Nanobody mutations against a NIL domain-containing protein

Our target is a NIL domain-containing protein from Zeaxanthinibacter, with this sequence: MKVLAHVKDFSSISDKMKIQRNLSKIMNVRILDSDLHTQALTILCGNEFALEQAIRELDRIGLPATFQVLNGQKRSSERSPQPVI

Our starting binder is a nanobody, numbered sequentially along its chain: QVQLQESGGGLVQAGGSLRLSCAASGRPVITLSVGWFRQAPGKEREFVAAIMRNVDLTKYVDSVKGRFTISRDNSKNTVYLEMNSLKPEDTAVYYCGARGGGGLWKIEPGYVDYWGQGTQVTVSS

Structure prediction before any mutation:
């Protein structure tokens, strides 16, 4: 799935390097684009677990974000009582 | 410290609609994974729908997909459950539950950190 991340505190090249360094270590996460002017990242996530890891990592490094799903499933169906929140 | 307050429950005829609200306080609702759960008399609390923290990603139990819509309004710090085409089987106490911590997105009741008080939904035939 492709997501657009809005990173409100993304304000410097140091922030960009931090994001690049730390997100590149996450399995099934790839940065497609980052734009300091719009404070945005475009990220490719292989699954929702990878997206949760990206959310956690951005929180950890002090660059929290909100995300829009651009391409992929915004809604899913659950048949089992064991889904993750 | 998060508090959740449900509202919007009531009595409705089959085929009708209701909108439930889950107003959060204590922290921004965008930072919470919020789910709706329901409990019919004599049954365990079961998952209905959820919206993931920080993203517009939603999940539904199969029996409500296409009829129910979960949404989030950050300006009102509130999560909604729009329920359409209601059936007598949807009769239950509806609870909102939230998870504020990290980890995998889990929608089982045992992984919910904060619960609301519940709101009764009754669908007559």
């Amino acid at each position: 799935m492709k997501v657009l991340a809005h990173v409100k505190d993304f304000s410097s090249i140091s922030d960009k390097m931090k994001i690049q360094r730390n997100l590149s270590k996450i399995m099934n996460v790839r940065i497609l684009d980052s734009d300091l002017h719009t404070q945005a990242l475009t990220i490719l996530c292989g699954n929702e677990f990878a997206l949760e890891q990206a959310i956690r990592e951005l929180d950890r490094i002090g660059l929290p974000a909100t995300f829009q799903v651009l391409n992929g499933q915004k809604r899913s169906s659950e048949r089992s009582p064991q889904p993750v929140i | 410290q998060v508090q959740l307050q449900e509202s919007g429950g009531g009595l409705v005829q089959a085929g009708g609609s209701l909108r439930l609200s889950c107003a959060a306080s204590g922290r921004p609702v965008i930072t919470l994974s919020v789910g709706w759960f329901r409990q019919a008399p004599g049954k365990e609390r079961e998952f209905v729908a959820a919206i993931m923290r920080n993203v517009d990603l939603t999940k539904y139990v199969d029996s409500v997909k296409g009829r129910f819509t979960i949404s989030r309004d950050n300006s009102k710090n509130t999560v909604y459950l729009e329920m359409n085409s209601l059936k007598p089987e949807d009769t239950a106490v509806y609870y909102c539950g939230a998870r504020g911590g990290g980890g995998l997105w889990k929608i089982e009741p045992g992984y919910v950190d904060y619960w609301g008080q519940g709101t009764q939904v009754t669908v007559s035939s």

Every structure and every effect here comes from computer prediction, and none has been confirmed by experiment.

We begin in the binder's CDR2, where changing lysine 59 to asparagine is expected to weaken the complex. Lys59 forms salt bridges with the target's Glu48 and Glu78, and with asparagine the model finds no reliable placement for the binder. A short, neutral side chain presumably cannot replace that reach and positive charge, so we keep the starting sequence.

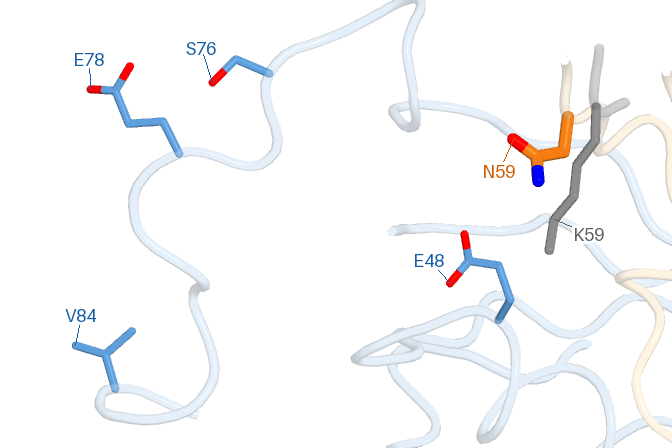
Lysine 59 to asparagine near the target's Glu48 and Glu78, with the old side chain in gray, the new one in orange and target residues in blue. Here and below, any dashes link polar atoms that lie close in one sampled model; the description keeps to bonds found in a majority of the models.

For leucine 57 to glutamate, also in CDR2, we compute weaker binding. Leu57 rests against the target's Glu48 and Lys74, whereas the variant has no dependable binding geometry. Glutamate could in principle pair with the lysine, but losing nonpolar surface and placing an acid beside Glu48 probably cost more. Leucine stays.

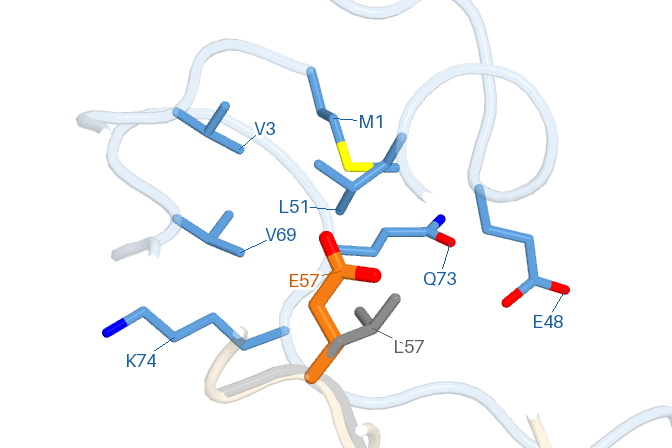
Leucine 57 to glutamate, overlaid on the earlier pose, with the target's Met1, Glu48 and Lys74.

Moving to CDR3, swapping lysine 106 to proline gives a stronger predicted binder. Lys106 only grazes the target's Val84 and Ile85, and proline makes no lasting contact. The gains appear in CDR2: Asp56 settles against the target's Val69, Leu57 meets its Met1, and Thr58 gains a backbone hydrogen bond to its Ser76. Proline restricts the backbone, so it may help indirectly by shaping CDR3. This variant becomes the parent sequence, the one that mutations now build on.

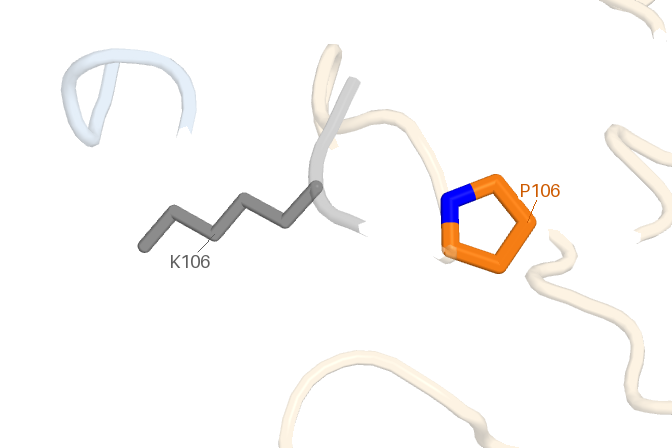
Lysine 106 to proline, with the old binder overlaid on the new pose and no target residue close enough to draw.

The next trial combines aspartate 56 to threonine, leucine 57 to threonine and glycine 103 to arginine, and is modelled as a badly compromised binder. In the parent sequence, Asp56 pairs with the target's Lys74 and hydrogen bonds to its Val69 backbone. Leu57 touches the target's Met1, Val69 and Lys74, while the backbone of Gly103, in CDR3, bonds to its Glu52. The variant cannot be placed reliably, and we cannot tell which mutation is responsible. We keep none.

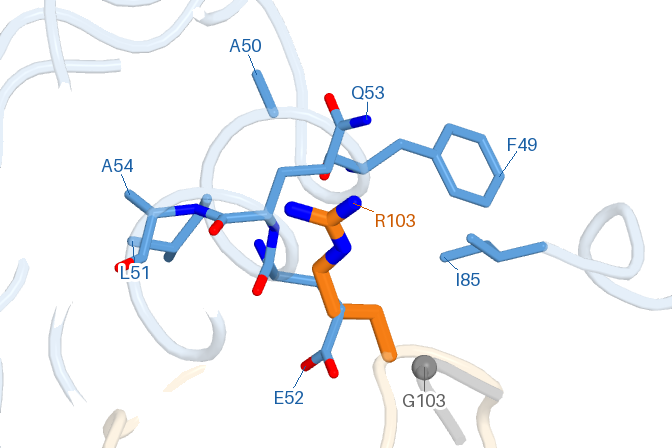
Glycine 103 to arginine, overlaid on the earlier pose, near the target's Phe49, Glu52 and Gln53.

Back in CDR2, valine 55 to aspartate is expected to weaken the complex greatly. Val55 sits against the target's Leu51, on a helix, and Phe67, on a strand. With aspartate, no convincing complex emerges. The likely reason is that a charge pressed into this greasy patch gives up its water and gets no partner in return. We retain valine.

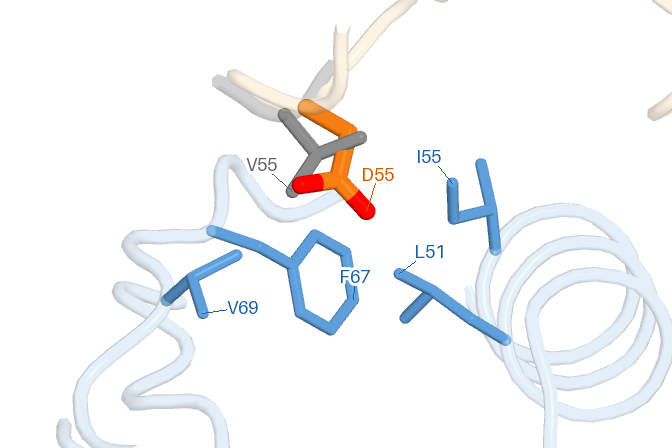
Valine 55 to aspartate, overlaid on the earlier pose, with the target's Leu51, Ile55 and Phe67.

For glycine 102 to tyrosine, in CDR3, the computed result is tighter binding. Glycine merely brushes the target's Ile85. Tyrosine lies along the target helix against Glu52 and Arg56, and hydrogen bonds to Asp59. A broad ring with a polar tip seems well suited to these long, charged side chains. Elsewhere, the binder's Lys59 regains its salt bridge with the target's Glu78, while Arg53 loses the one with Glu52. Tyr102 joins Pro106 in the parent sequence.

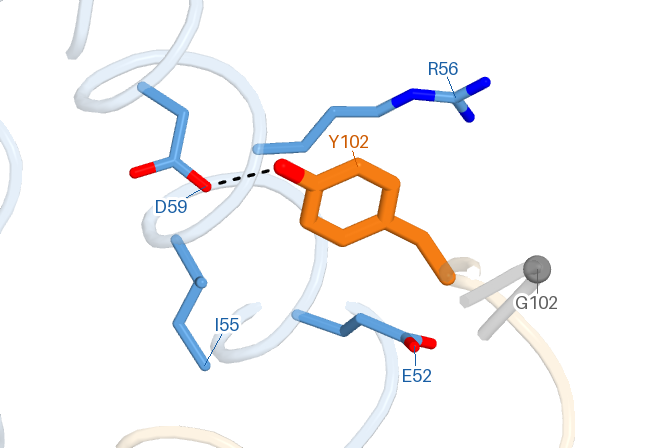
Glycine 102 to tyrosine beside the target's Glu52, Ile55, Arg56 and Asp59.

Swapping tryptophan 105 to tyrosine, further along CDR3, leaves a weaker predicted binder. Both rings lean on the target's Glu48 and hydrogen bond to it, so the local contacts do not explain the difference. The binder's Leu104 even gains contact with Glu48, but framework residues Phe47 and Tyr60 lose their hold on the target's Glu78. Perhaps the smaller ring seats the binder differently. Tryptophan remains.

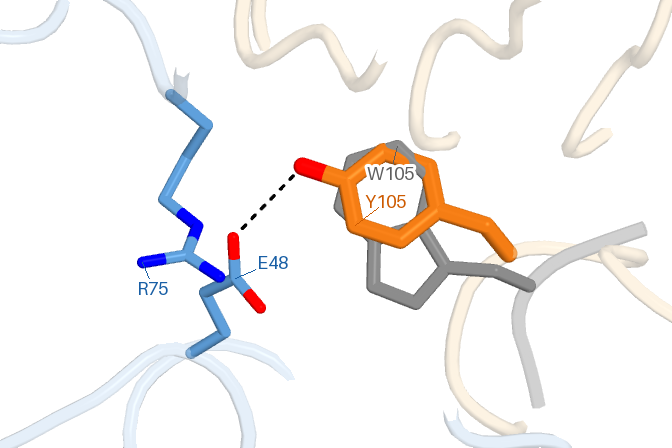
Tryptophan 105 to tyrosine near the target's Glu48 and Arg75.

A variant carrying methionine 52 to serine, aspartate 56 to glutamate and tyrosine 102 to phenylalanine behaves in the model as a much poorer binder. In the parent sequence, Met52 in CDR2 touches the target's Glu52, Asp56 pairs with its Lys74, and Tyr102 bonds to its Asp59. The mutations shorten the first side chain, lengthen the second and remove the hydroxyl from the third. The resulting pose is too uncertain to read, so we drop all three without blaming any one.

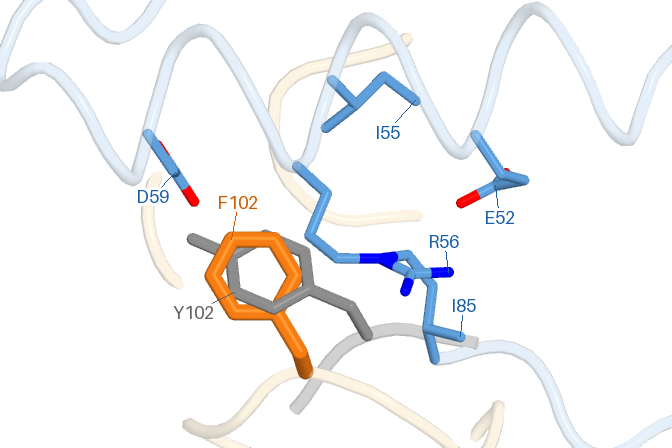
Tyrosine 102 to phenylalanine with the target's Glu52, Ile55, Arg56 and Asp59.

On its own, methionine 52 to isoleucine is expected to weaken the complex sharply. Isoleucine still touches the target's Glu52, as methionine does, although the binder's Lys59 loses its salt bridge with the target's Glu78. That hardly accounts for so large an effect. A long, flexible side chain may simply fit here better than a branched one, and we keep methionine.

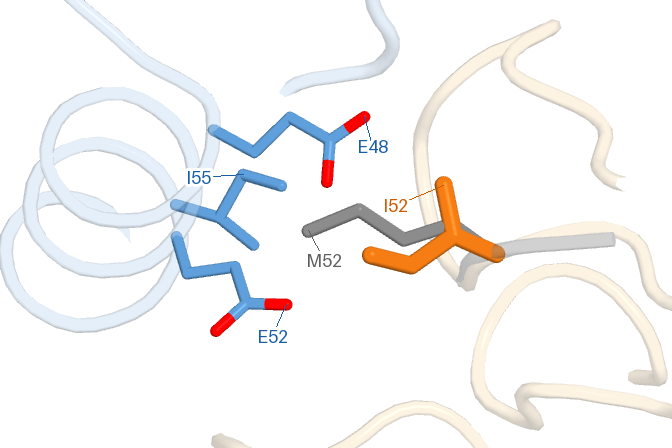
Methionine 52 to isoleucine near the target's Glu48, Glu52 and Ile55.

For tyrosine 102 to arginine, we compute weaker binding. Tyrosine spans the target's Glu52, Arg56 and Asp59, while arginine keeps only the contact with Arg56, bringing positive charges together. That repulsion and the lost hydrogen bond probably outweigh the salt bridge that the binder's Arg53 recovers with Glu52. The parent sequence stands.

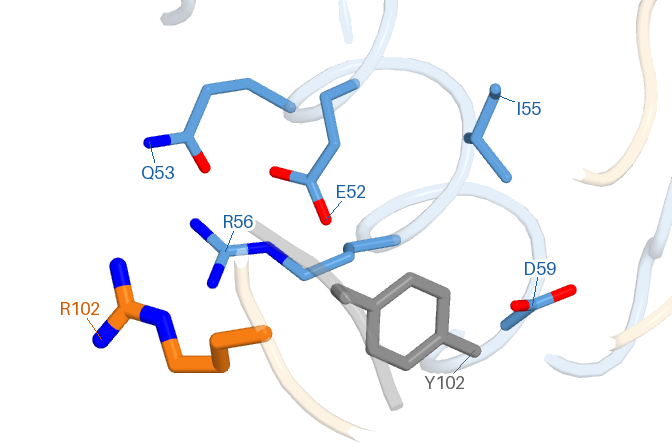
Tyrosine 102 to arginine beside the target's Glu52, Arg56 and Asp59.

Swapping asparagine 54 to methionine, in CDR2, gives a far weaker predicted binder. Asn54 touches the target's Ile55, pairs backbone to backbone with Phe67, and hydrogen bonds to the backbone of Ala65. Methionine keeps the Ile55 and Phe67 contacts but loses the bond to Ala65, and the binder's Arg53 parts from the target's Asp59. New packing by the binder's Val55 and Ile107 does not compensate. The amide appears to anchor the loop to the target strand, so it stays.

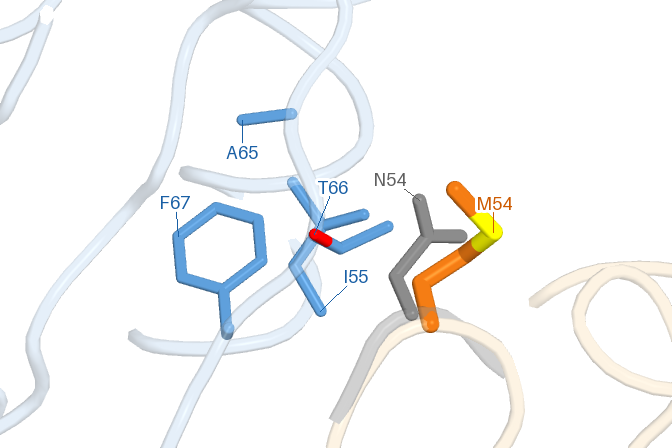
Asparagine 54 to methionine with the target's Ile55, Ala65 and Phe67.

At the same position, the asparagine 54 to aspartate variant is modelled as a severely compromised binder. The shape hardly changes, yet the model can no longer settle on a complex. Aspartate, like methionine, has no side-chain hydrogen bond donor to offer the target's Ala65 backbone, and it brings a charge close to the target's Ile55. Both results suggest that the donor matters, and again we keep asparagine.

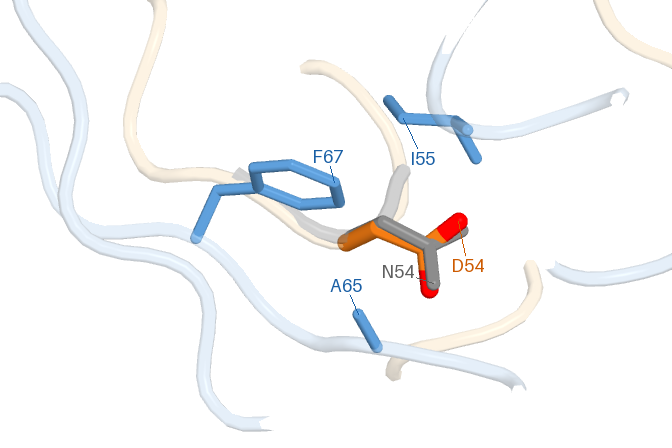
Asparagine 54 to aspartate, overlaid on the earlier pose, with the target's Ile55, Ala65 and Phe67.

In CDR3, leucine 104 to tyrosine is expected to leave the complex essentially unchanged. Leucine only skims the target's Glu52. Tyrosine reaches Gln82 near the end of the target chain, while the binder's Lys59 loses its salt bridge with the target's Glu78. This position seems to tolerate a ring without profiting from it, and we do not carry the mutation forward.

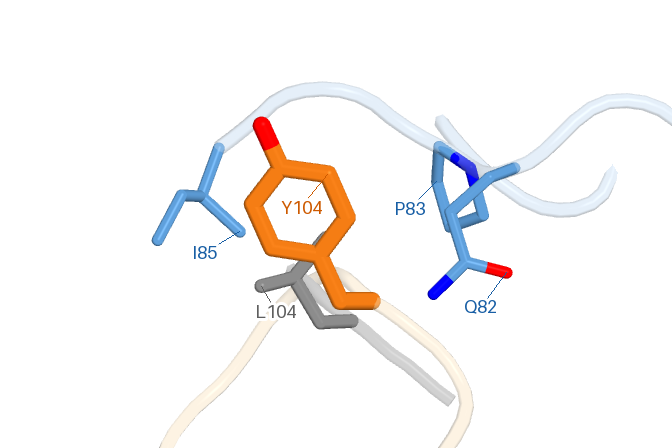
Leucine 104 to tyrosine near the target's Gln82, Pro83 and Ile85.

For isoleucine 107 to lysine, also in CDR3, the calculation gives weaker binding. Isoleucine has only a glancing contact with the target's Glu78, and lysine has no persistent partner. The losses lie elsewhere: the binder's Phe47 leaves Glu78, and its Asp56 separates from the target's Lys74. The effect looks indirect, perhaps because a nonpolar side chain here supports the loop. We leave the parent sequence alone.

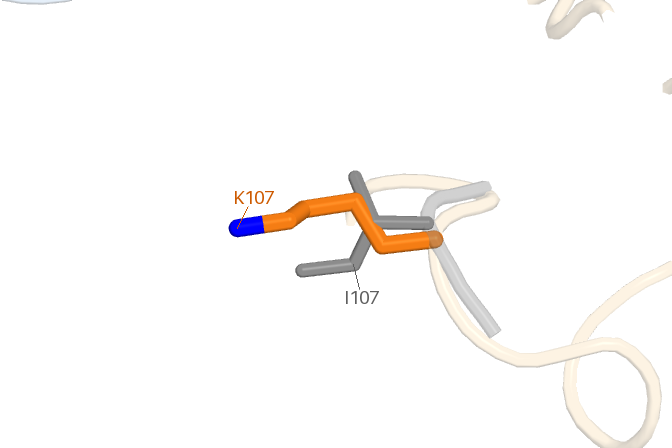
Isoleucine 107 to lysine, with the old binder overlaid on the new pose and no target residue close enough to draw.

Swapping leucine 57 to isoleucine, tyrosine 102 to tryptophan and tryptophan 105 to isoleucine together leaves a much weaker predicted binder. In the parent sequence, Leu57 covers the target's Met1, Val69 and Lys74, while the rings at 102 and 105 hydrogen bond to its Asp59 and Glu48, respectively. The variant yields no trustworthy pose. Disturbing both aromatic contacts is a plausible cause, but this trial cannot separate the mutations, and all are discarded.

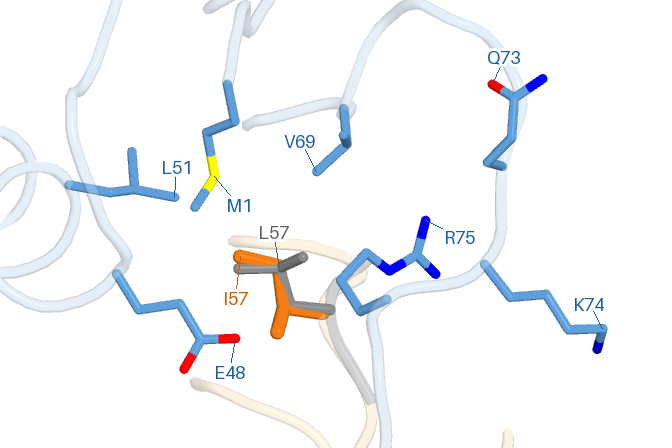
Leucine 57 to isoleucine among the target's Met1, Glu48, Val69 and Lys74.

The variant combining aspartate 56 to histidine, leucine 104 to alanine and isoleucine 107 to leucine behaves in the model as an improved binder. Histidine gives up aspartate's bonds to the target's Lys74 and Val69 and only brushes Phe67. Ala104 skims the target's Glu52 as leucine does, and Leu107 has no regular contact. The whole binder shifts, with Phe47 leaving the target's Glu78 and Thr58 losing its hydrogen bonds to Lys74. These contacts do not explain the gain, and no single mutation can take the credit. All three enter the parent sequence.

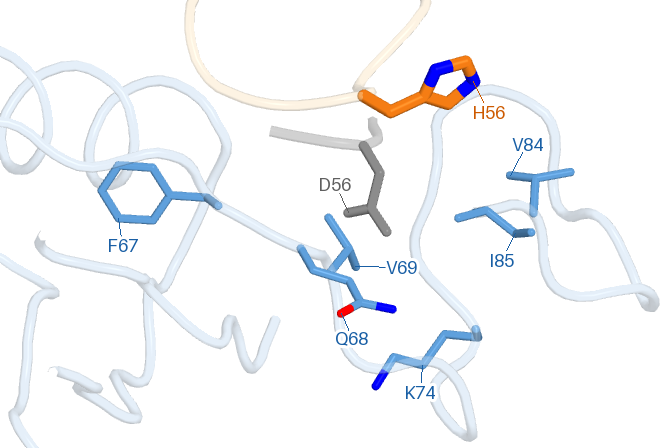
Aspartate 56 to histidine near the target's Phe67, Val69 and Lys74.

In CDR3, glycine 103 to asparagine is expected to weaken the complex. Glycine's backbone hydrogen bond to the target's Glu52 gives way to a bond from asparagine to Arg56, and the binder moves. Its Arg53 regains the salt bridge with Glu52, but its Tyr102 loses the target's Ile55 and Asp59. Having no side chain at 103 probably lets the neighboring tyrosine sit properly, so glycine stays.

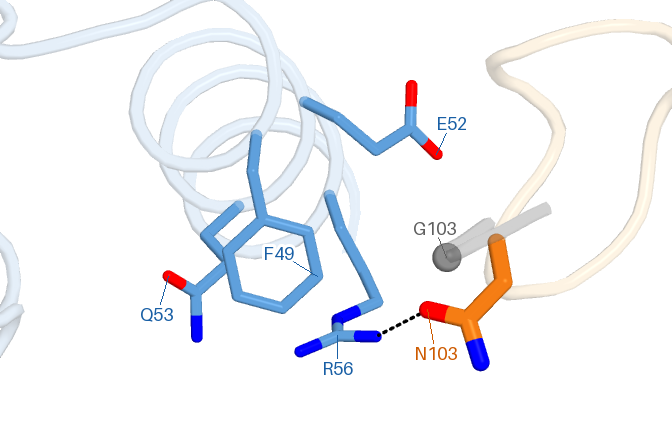
Glycine 103 to asparagine beside the target's Glu52, Gln53 and Arg56.

Our best design therefore carries His56, Tyr102, Ala104, Pro106 and Leu107. Its predicted binding is far better than that of the starting nanobody, with moderate confidence in the modelled interface.

Here is its sequence: QVQLQESGGGLVQAGGSLRLSCAASGRPVITLSVGWFRQAPGKEREFVAAIMRNVHLTKYVDSVKGRFTISRDNSKNTVYLEMNSLKPEDTAVYYCGARGGYGAWPLEPGYVDYWGQGTQVTVSS

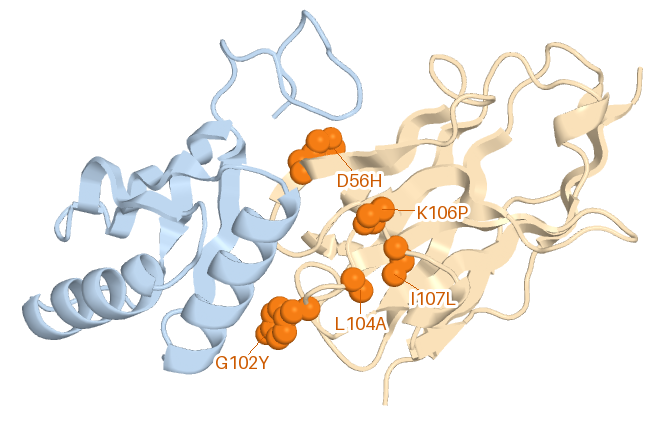
The whole final complex, with the target in pale blue, the binder in pale orange and the side chains that differ from the start as orange spheres.

So what does this target want? The predictions favor a binder that grips both the helical stretch from Glu48 to Asp59 and the strand beside it. In CDR2, they favor asparagine at 54 to bond to the target's Ala65 backbone, valine at 55 for the nonpolar patch of Leu51 and Phe67, and leucine at 57 against Met1 and Glu48. The binder's Lys59 supplies a positive charge for the target's Glu48. Its Arg53 does the same for Asp59, though no trial tests that position. Methionine is preferred at 52, for reasons the contacts leave unclear.

In CDR3, the predictions favor tyrosine at 102 to lie along the helix and bond to the target's Asp59, glycine at 103 to offer its backbone to Glu52, and tryptophan at 105 against Glu48. Proline at 106 appears to help without a steady contact, while positions 56 and 104 have some room for change. The predictions argue against acids at binder positions 54, 55 and 57, arginine at 102 beside the target's Arg56, and lysine at 107. They also warn us that a similar size is not enough, since aspartate at 54 and isoleucine at 52 are both computed to cost a great deal.